The target is an HTH-type transcriptional regulator from Gordonia, possibly just one domain of it: MPLDPAAPPDSERLAPVHRLLVLAEQYPEVYRILVGRSTGGMVLRSTRDLVERLLTEQMAGRLEVAEQDFAATIAFLSWGVVGMQAAIADSGGALTARRAYDIVAGLLAPAEP

The starting binder is a nanobody, numbered sequentially rather than by an antibody scheme: QVQLQESGGGLVQAGGSLRLSCAASGRTSSIFFMGWFRQAPGKEREFVATVIWSGGITVYADFVKGRFTLSRDNAKNMVYLQMNSLKPEDTAVYYCGAFAPTRGSGVLALFIYWGQGTQVTVSS

The site is mostly helical and largely hydrophobic. The binder's CDR1 residues F32 and F33 lie against the target's V30, L34, S46, T47 and L50, while CDR2 meets the target's M42 and V43. CDR3 stretches from the target's Y27 and Y31 across L54 to the polar E57 and Q58. All structures and binding effects here are computed, and none has been measured.

## Mutant 1: G55I

The binder's G55, in CDR2, has no lasting contact with the target. Isoleucine here is predicted to improve binding. It rests against the target's M42 and V43, probably extending the hydrophobic patch that CDR2 already covers. G55I is carried forward.

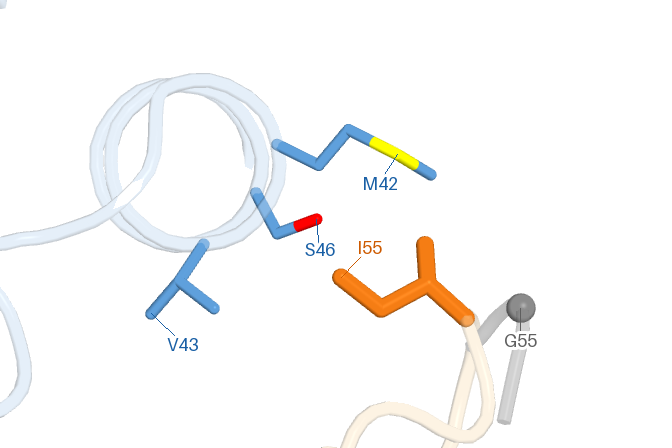
G55I beside the target's M42, V43 and S46, with the old residue in gray, the new one in orange and the target in blue. These views use one predicted model apiece and draw its polar contacts as dashes; the description keeps to bonds found in a majority of the models.

## Mutant 2: S105D

The binder's S105, in CDR3, makes no consistent target contact. With aspartate, predicted binding is essentially unchanged. The new side chain finds no partner either, so the serine stays.

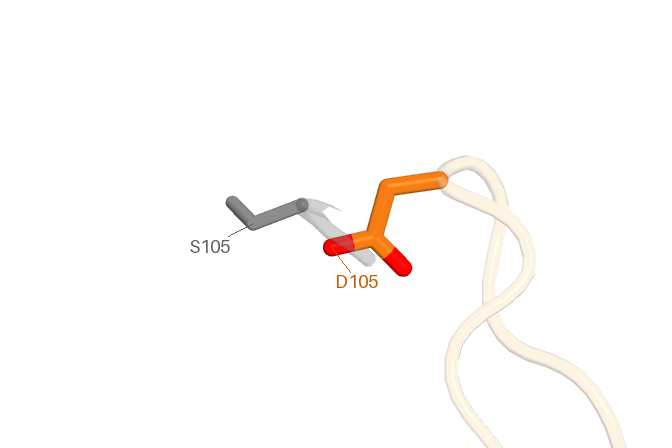
S105D, with the old binder overlaid on the new pose and no target residue near enough to draw.

## Mutant 3: I112L

In CDR3, the binder's I112 leans on the target's Y27. Leucine is predicted to bind about equally well. It keeps that contact, while the binder's L108 gains the target's E57 and its W114 loses Y27. The two similarly sized side chains seem interchangeable, and I112 remains.

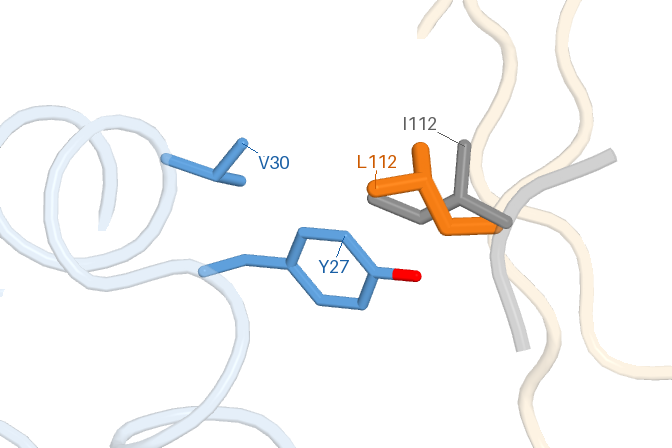
I112L next to the target's Y27 and V30.

## Mutant 4: F32V

The binder's F32, in CDR1, sits against the target's L34, S46, T47 and L50. Valine is predicted to impair binding severely. No reliable pose emerges, perhaps because so short a side chain cannot span the surface the ring covers.

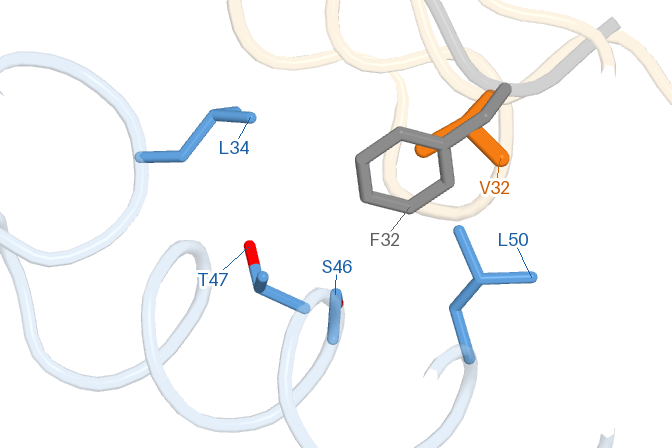
F32V with the target's L34, S46, T47 and L50.

## Mutant 5: F32D

Aspartate now replaces the same ring between the target's L34 and L50. Predicted binding falls sharply, and the complex cannot be modelled with confidence. Besides losing the ring, the mutation would put a charge beside leucines, which is usually costly.

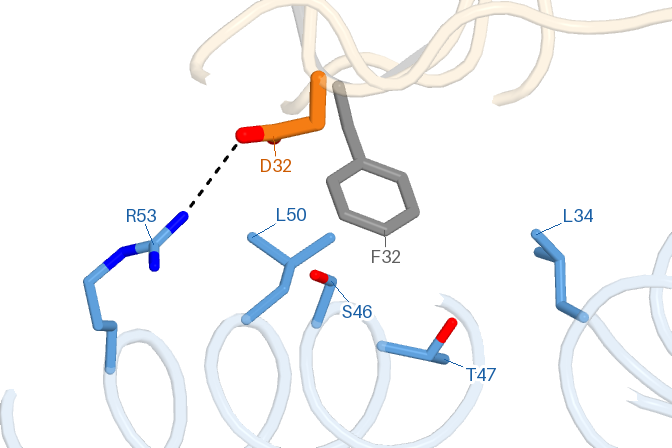
F32D with the target's L34, S46, T47, L50 and R53.

## Mutant 6: F32E

Glutamate, one carbon longer than aspartate, takes over the binder's F32 spot by the target's L34, S46, T47 and L50. This too is predicted to impair binding greatly. The pose is again uncertain, and extra reach appears to be no substitute for a nonpolar ring.

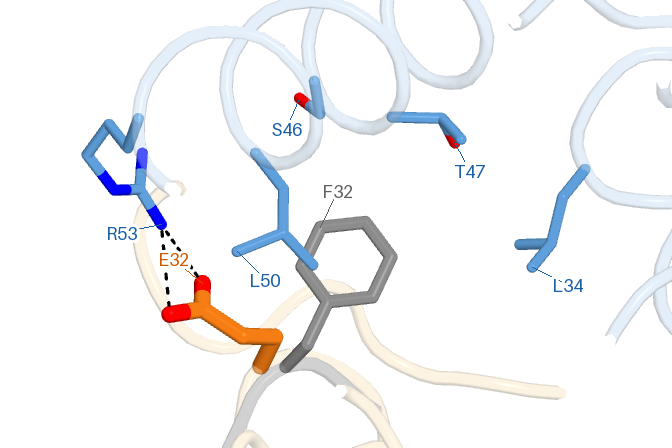
F32E among the target's L34, S46, T47, L50 and R53.

## Mutant 7: L110D

In the best design so far, the binder's CDR3 residue L110 touches the target's R19, L20 and L23. Aspartate is predicted to impair binding. It holds no steady contact, the pose shifts, and the binder's L108 leaves the target's L54. This leucine-rich surface probably needs a hydrophobic partner.

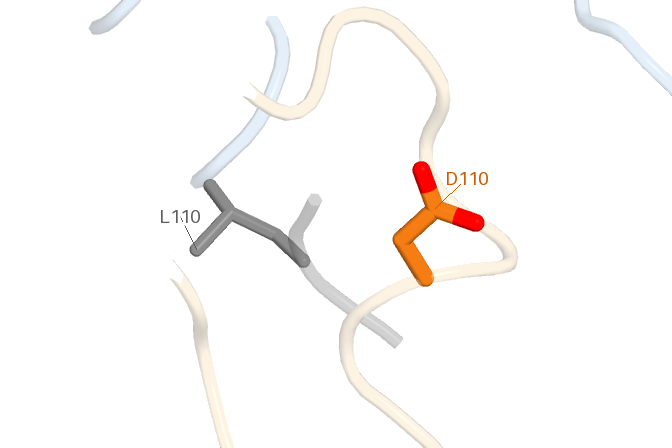
L110D, with the old binder overlaid on the new pose and no target residue within drawing range.

## Mutant 8: F33Y

The binder's F33, in CDR1, contacts the target's V30 and L34. Adding a hydroxyl to make tyrosine is predicted to impair binding badly. The new residue keeps L34 and hydrogen-bonds to the target's T47, but loses V30, while the binder's F32 loses L34 and T47. Accommodating the hydroxyl seems to disturb both rings, costing more than the bond repays.

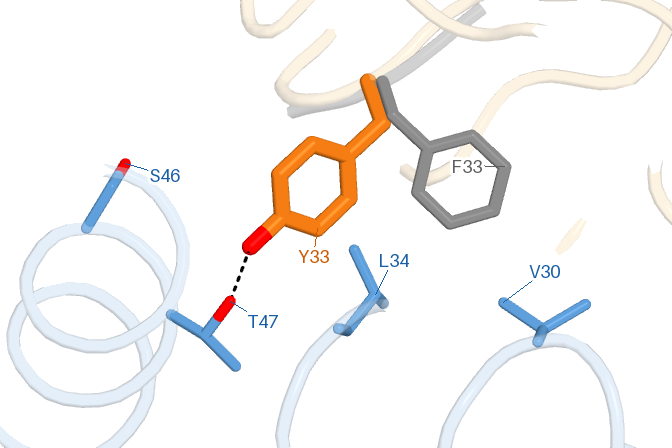
F33Y near the target's V30, L34, S46 and T47.

## Mutant 9: I112Y

Tyrosine replaces the binder's I112 against the target's Y27. The larger residue is predicted to impair binding, even though it touches both Y27 and the target's V30. The contacts alone do not explain this, though the ring may be too bulky.

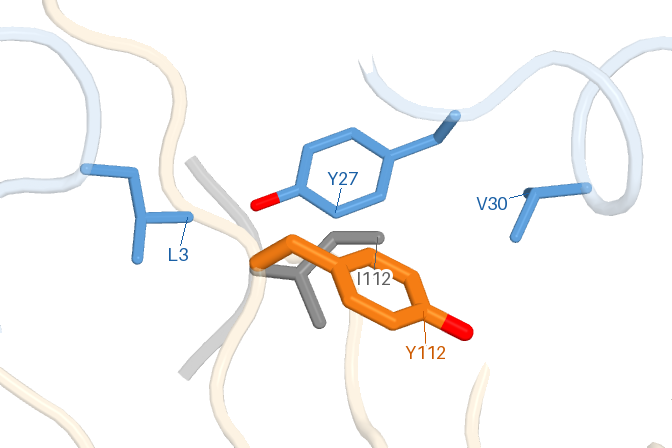
I112Y with the target's L3, Y27 and V30.

## Mutant 10: F32L

Leucine offers a fairly large hydrophobic replacement for the binder's F32, which covers the target's L34, S46, T47 and L50. It is predicted to impair binding heavily and gives no dependable pose. With valine and both acids also faring poorly, the ring's size and flat shape likely matter as well as its hydrophobicity.

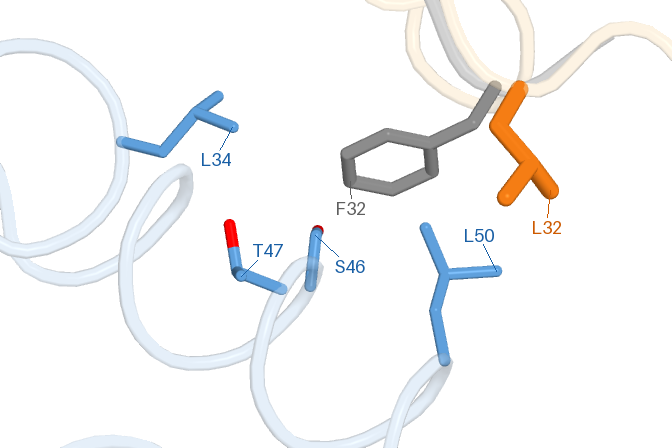
F32L beside the target's L34, S46, T47 and L50.

## Mutant 11: I52D

The binder's I52, in CDR2, rests on the target's V43. Aspartate brings a large predicted loss of binding. No trustworthy pose is found, plausibly because a carboxylate would have to shed water against a nonpolar surface.

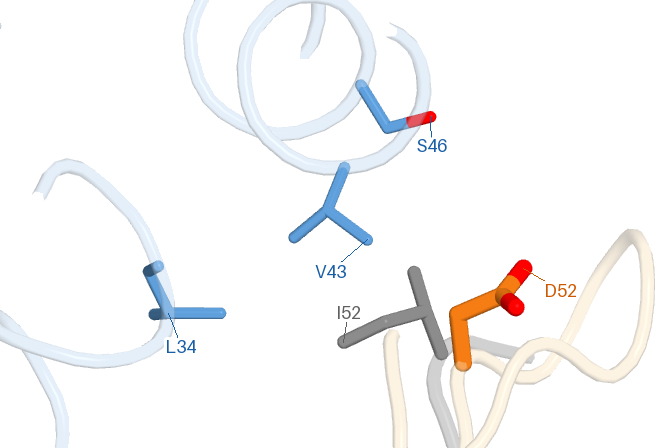
I52D overlaid on the earlier design's pose, with the target's L34, V43 and S46.

## Mutant 12: I112A

Alanine trims the binder's I112, the neighbor of the target's Y27, to a methyl group. This is predicted to improve binding. A112 still touches Y27, which the binder's F99 now reaches too, and the binder's Y113 meets the target's P2. A smaller side chain may let CDR3 settle closer. I112A joins G55I in the best design so far.

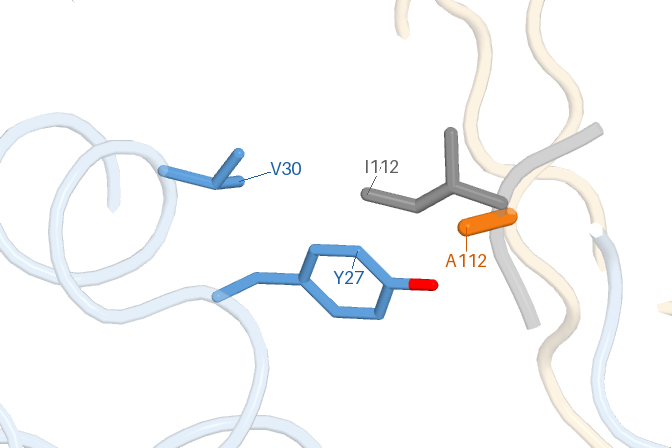
I112A beside the target's Y27 and V30.

## Mutant 13: P101V

The binder's P101, in CDR3, lies against the target's L50. The mutation to valine is predicted to improve binding. V101 only grazes the target's L50 and L54, so direct contact hardly explains the gain; removing proline's backbone constraint may help the loop fit. P101V is kept as well.

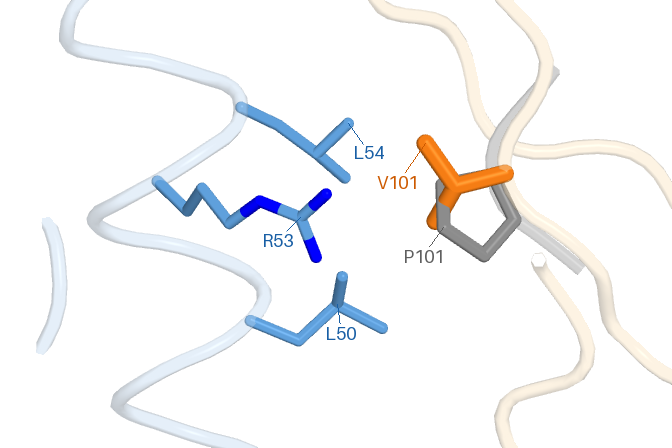
P101V near the target's L50, R53 and L54.

## Mutant 14: L110M

The binder's L110 now nestles among the target's L23, L50 and L54. Methionine is predicted to impair binding. It retains L23 and L50 but loses L54, suggesting that branched leucine fills this space better than a flexible, unbranched chain.

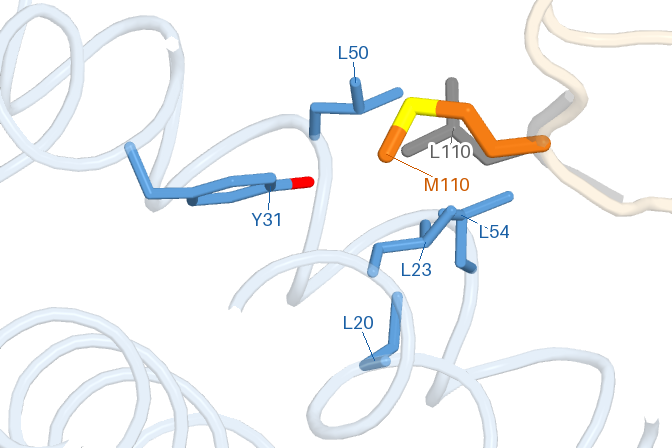
L110M with the target's L20, L23, Y31, L50 and L54.

## Mutant 15: A112I

The binder's A112, touching the target's Y27, returns to isoleucine, this time with V101 present. The reversal is predicted to impair binding strongly. I112 contacts the target's L3 and Y27, but the binder's F32 loses the target's T47 and its L110 loses L50. Bulk here probably pushes more important residues out of place, so alanine stays.

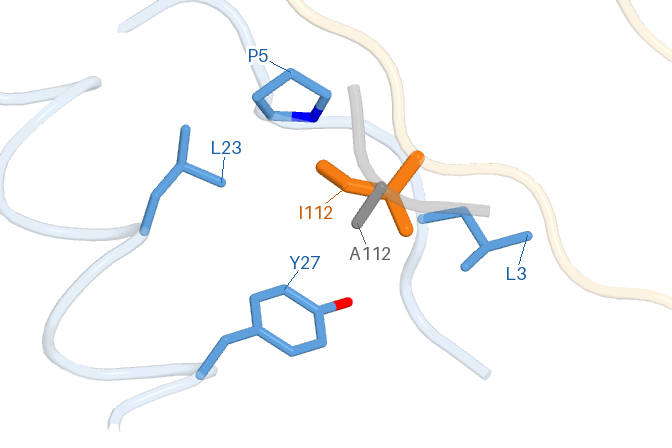
A112I among the target's L3, P5, L23 and Y27.

## Mutant 16: G104S

The binder's G104, in CDR3, has no regular partner on the target. Serine makes no real difference to predicted binding. It finds no partner either, and the binder's V107 loses the target's Q58 at little apparent cost. Glycine is retained.

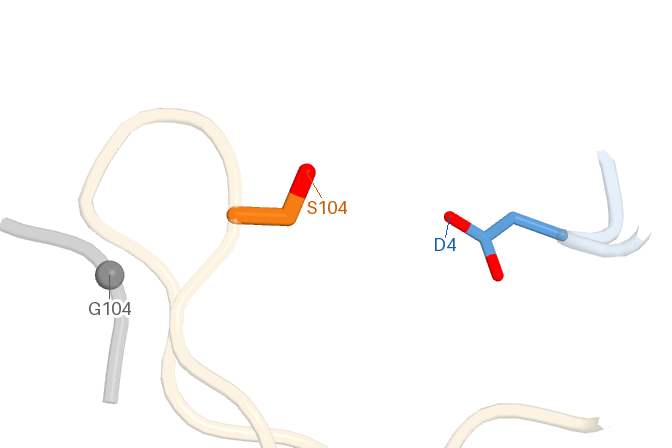
G104S near the target's D4, with the old binder overlaid on the new pose.

## Mutant 17: S105D

The binder's S105, still without a steady contact, becomes aspartate again, now alongside A112 and V101. Predicted binding stays about level. D105 forms a backbone-to-backbone hydrogen bond with the target's M1, touches P2 and hydrogen-bonds to the backbone of L3. Contacts with a chain end that is probably flexible may be worth little, and the mutation is not kept.

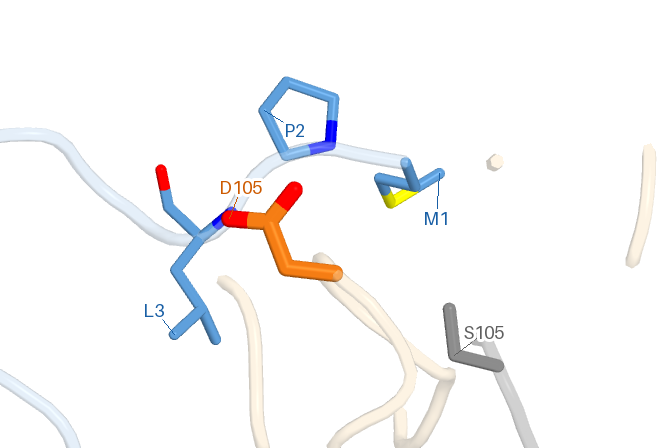
S105D by the target's M1, P2 and L3, with the old binder overlaid on the new pose.

## What this target wants

The best design overall combines G55I, P101V and I112A. It is predicted to bind far better than the start, with a confidently modelled interface: QVQLQESGGGLVQAGGSLRLSCAASGRTSSIFFMGWFRQAPGKEREFVATVIWSIGITVYADFVKGRFTLSRDNAKNMVYLQMNSLKPEDTAVYYCGAFAVTRGSGVLALFAYWGQGTQVTVSS

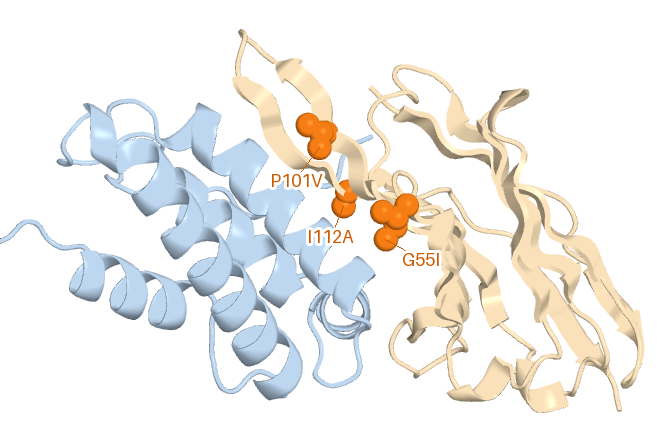
The final complex, with the target in pale blue, the binder in pale orange and the mutated side chains as orange spheres.

The predictions favor a closely fitted hydrophobic interface. The binder's F32 and F33 carry it around the target's L34, and phenylalanine beats every alternative tried at either position. CDR2 does best with hydrophobic side chains, I52 and I55, against the target's M42 and V43. In CDR3, the binder should keep L110 among the target's leucines, valine rather than proline at 101, and a small residue at 112 beside the target's Y27.

The binder's F37, F47 and F99 add aromatic packing, and its R103 forms a salt bridge with the target's E57, though no mutant tests these. The mutations tried at binder positions 104 and 105 make little difference. The predictions argue against charges at 32, 52 and 110, a hydroxyl at 33 and bulk at 112, and against trading good packing for an extra hydrogen bond.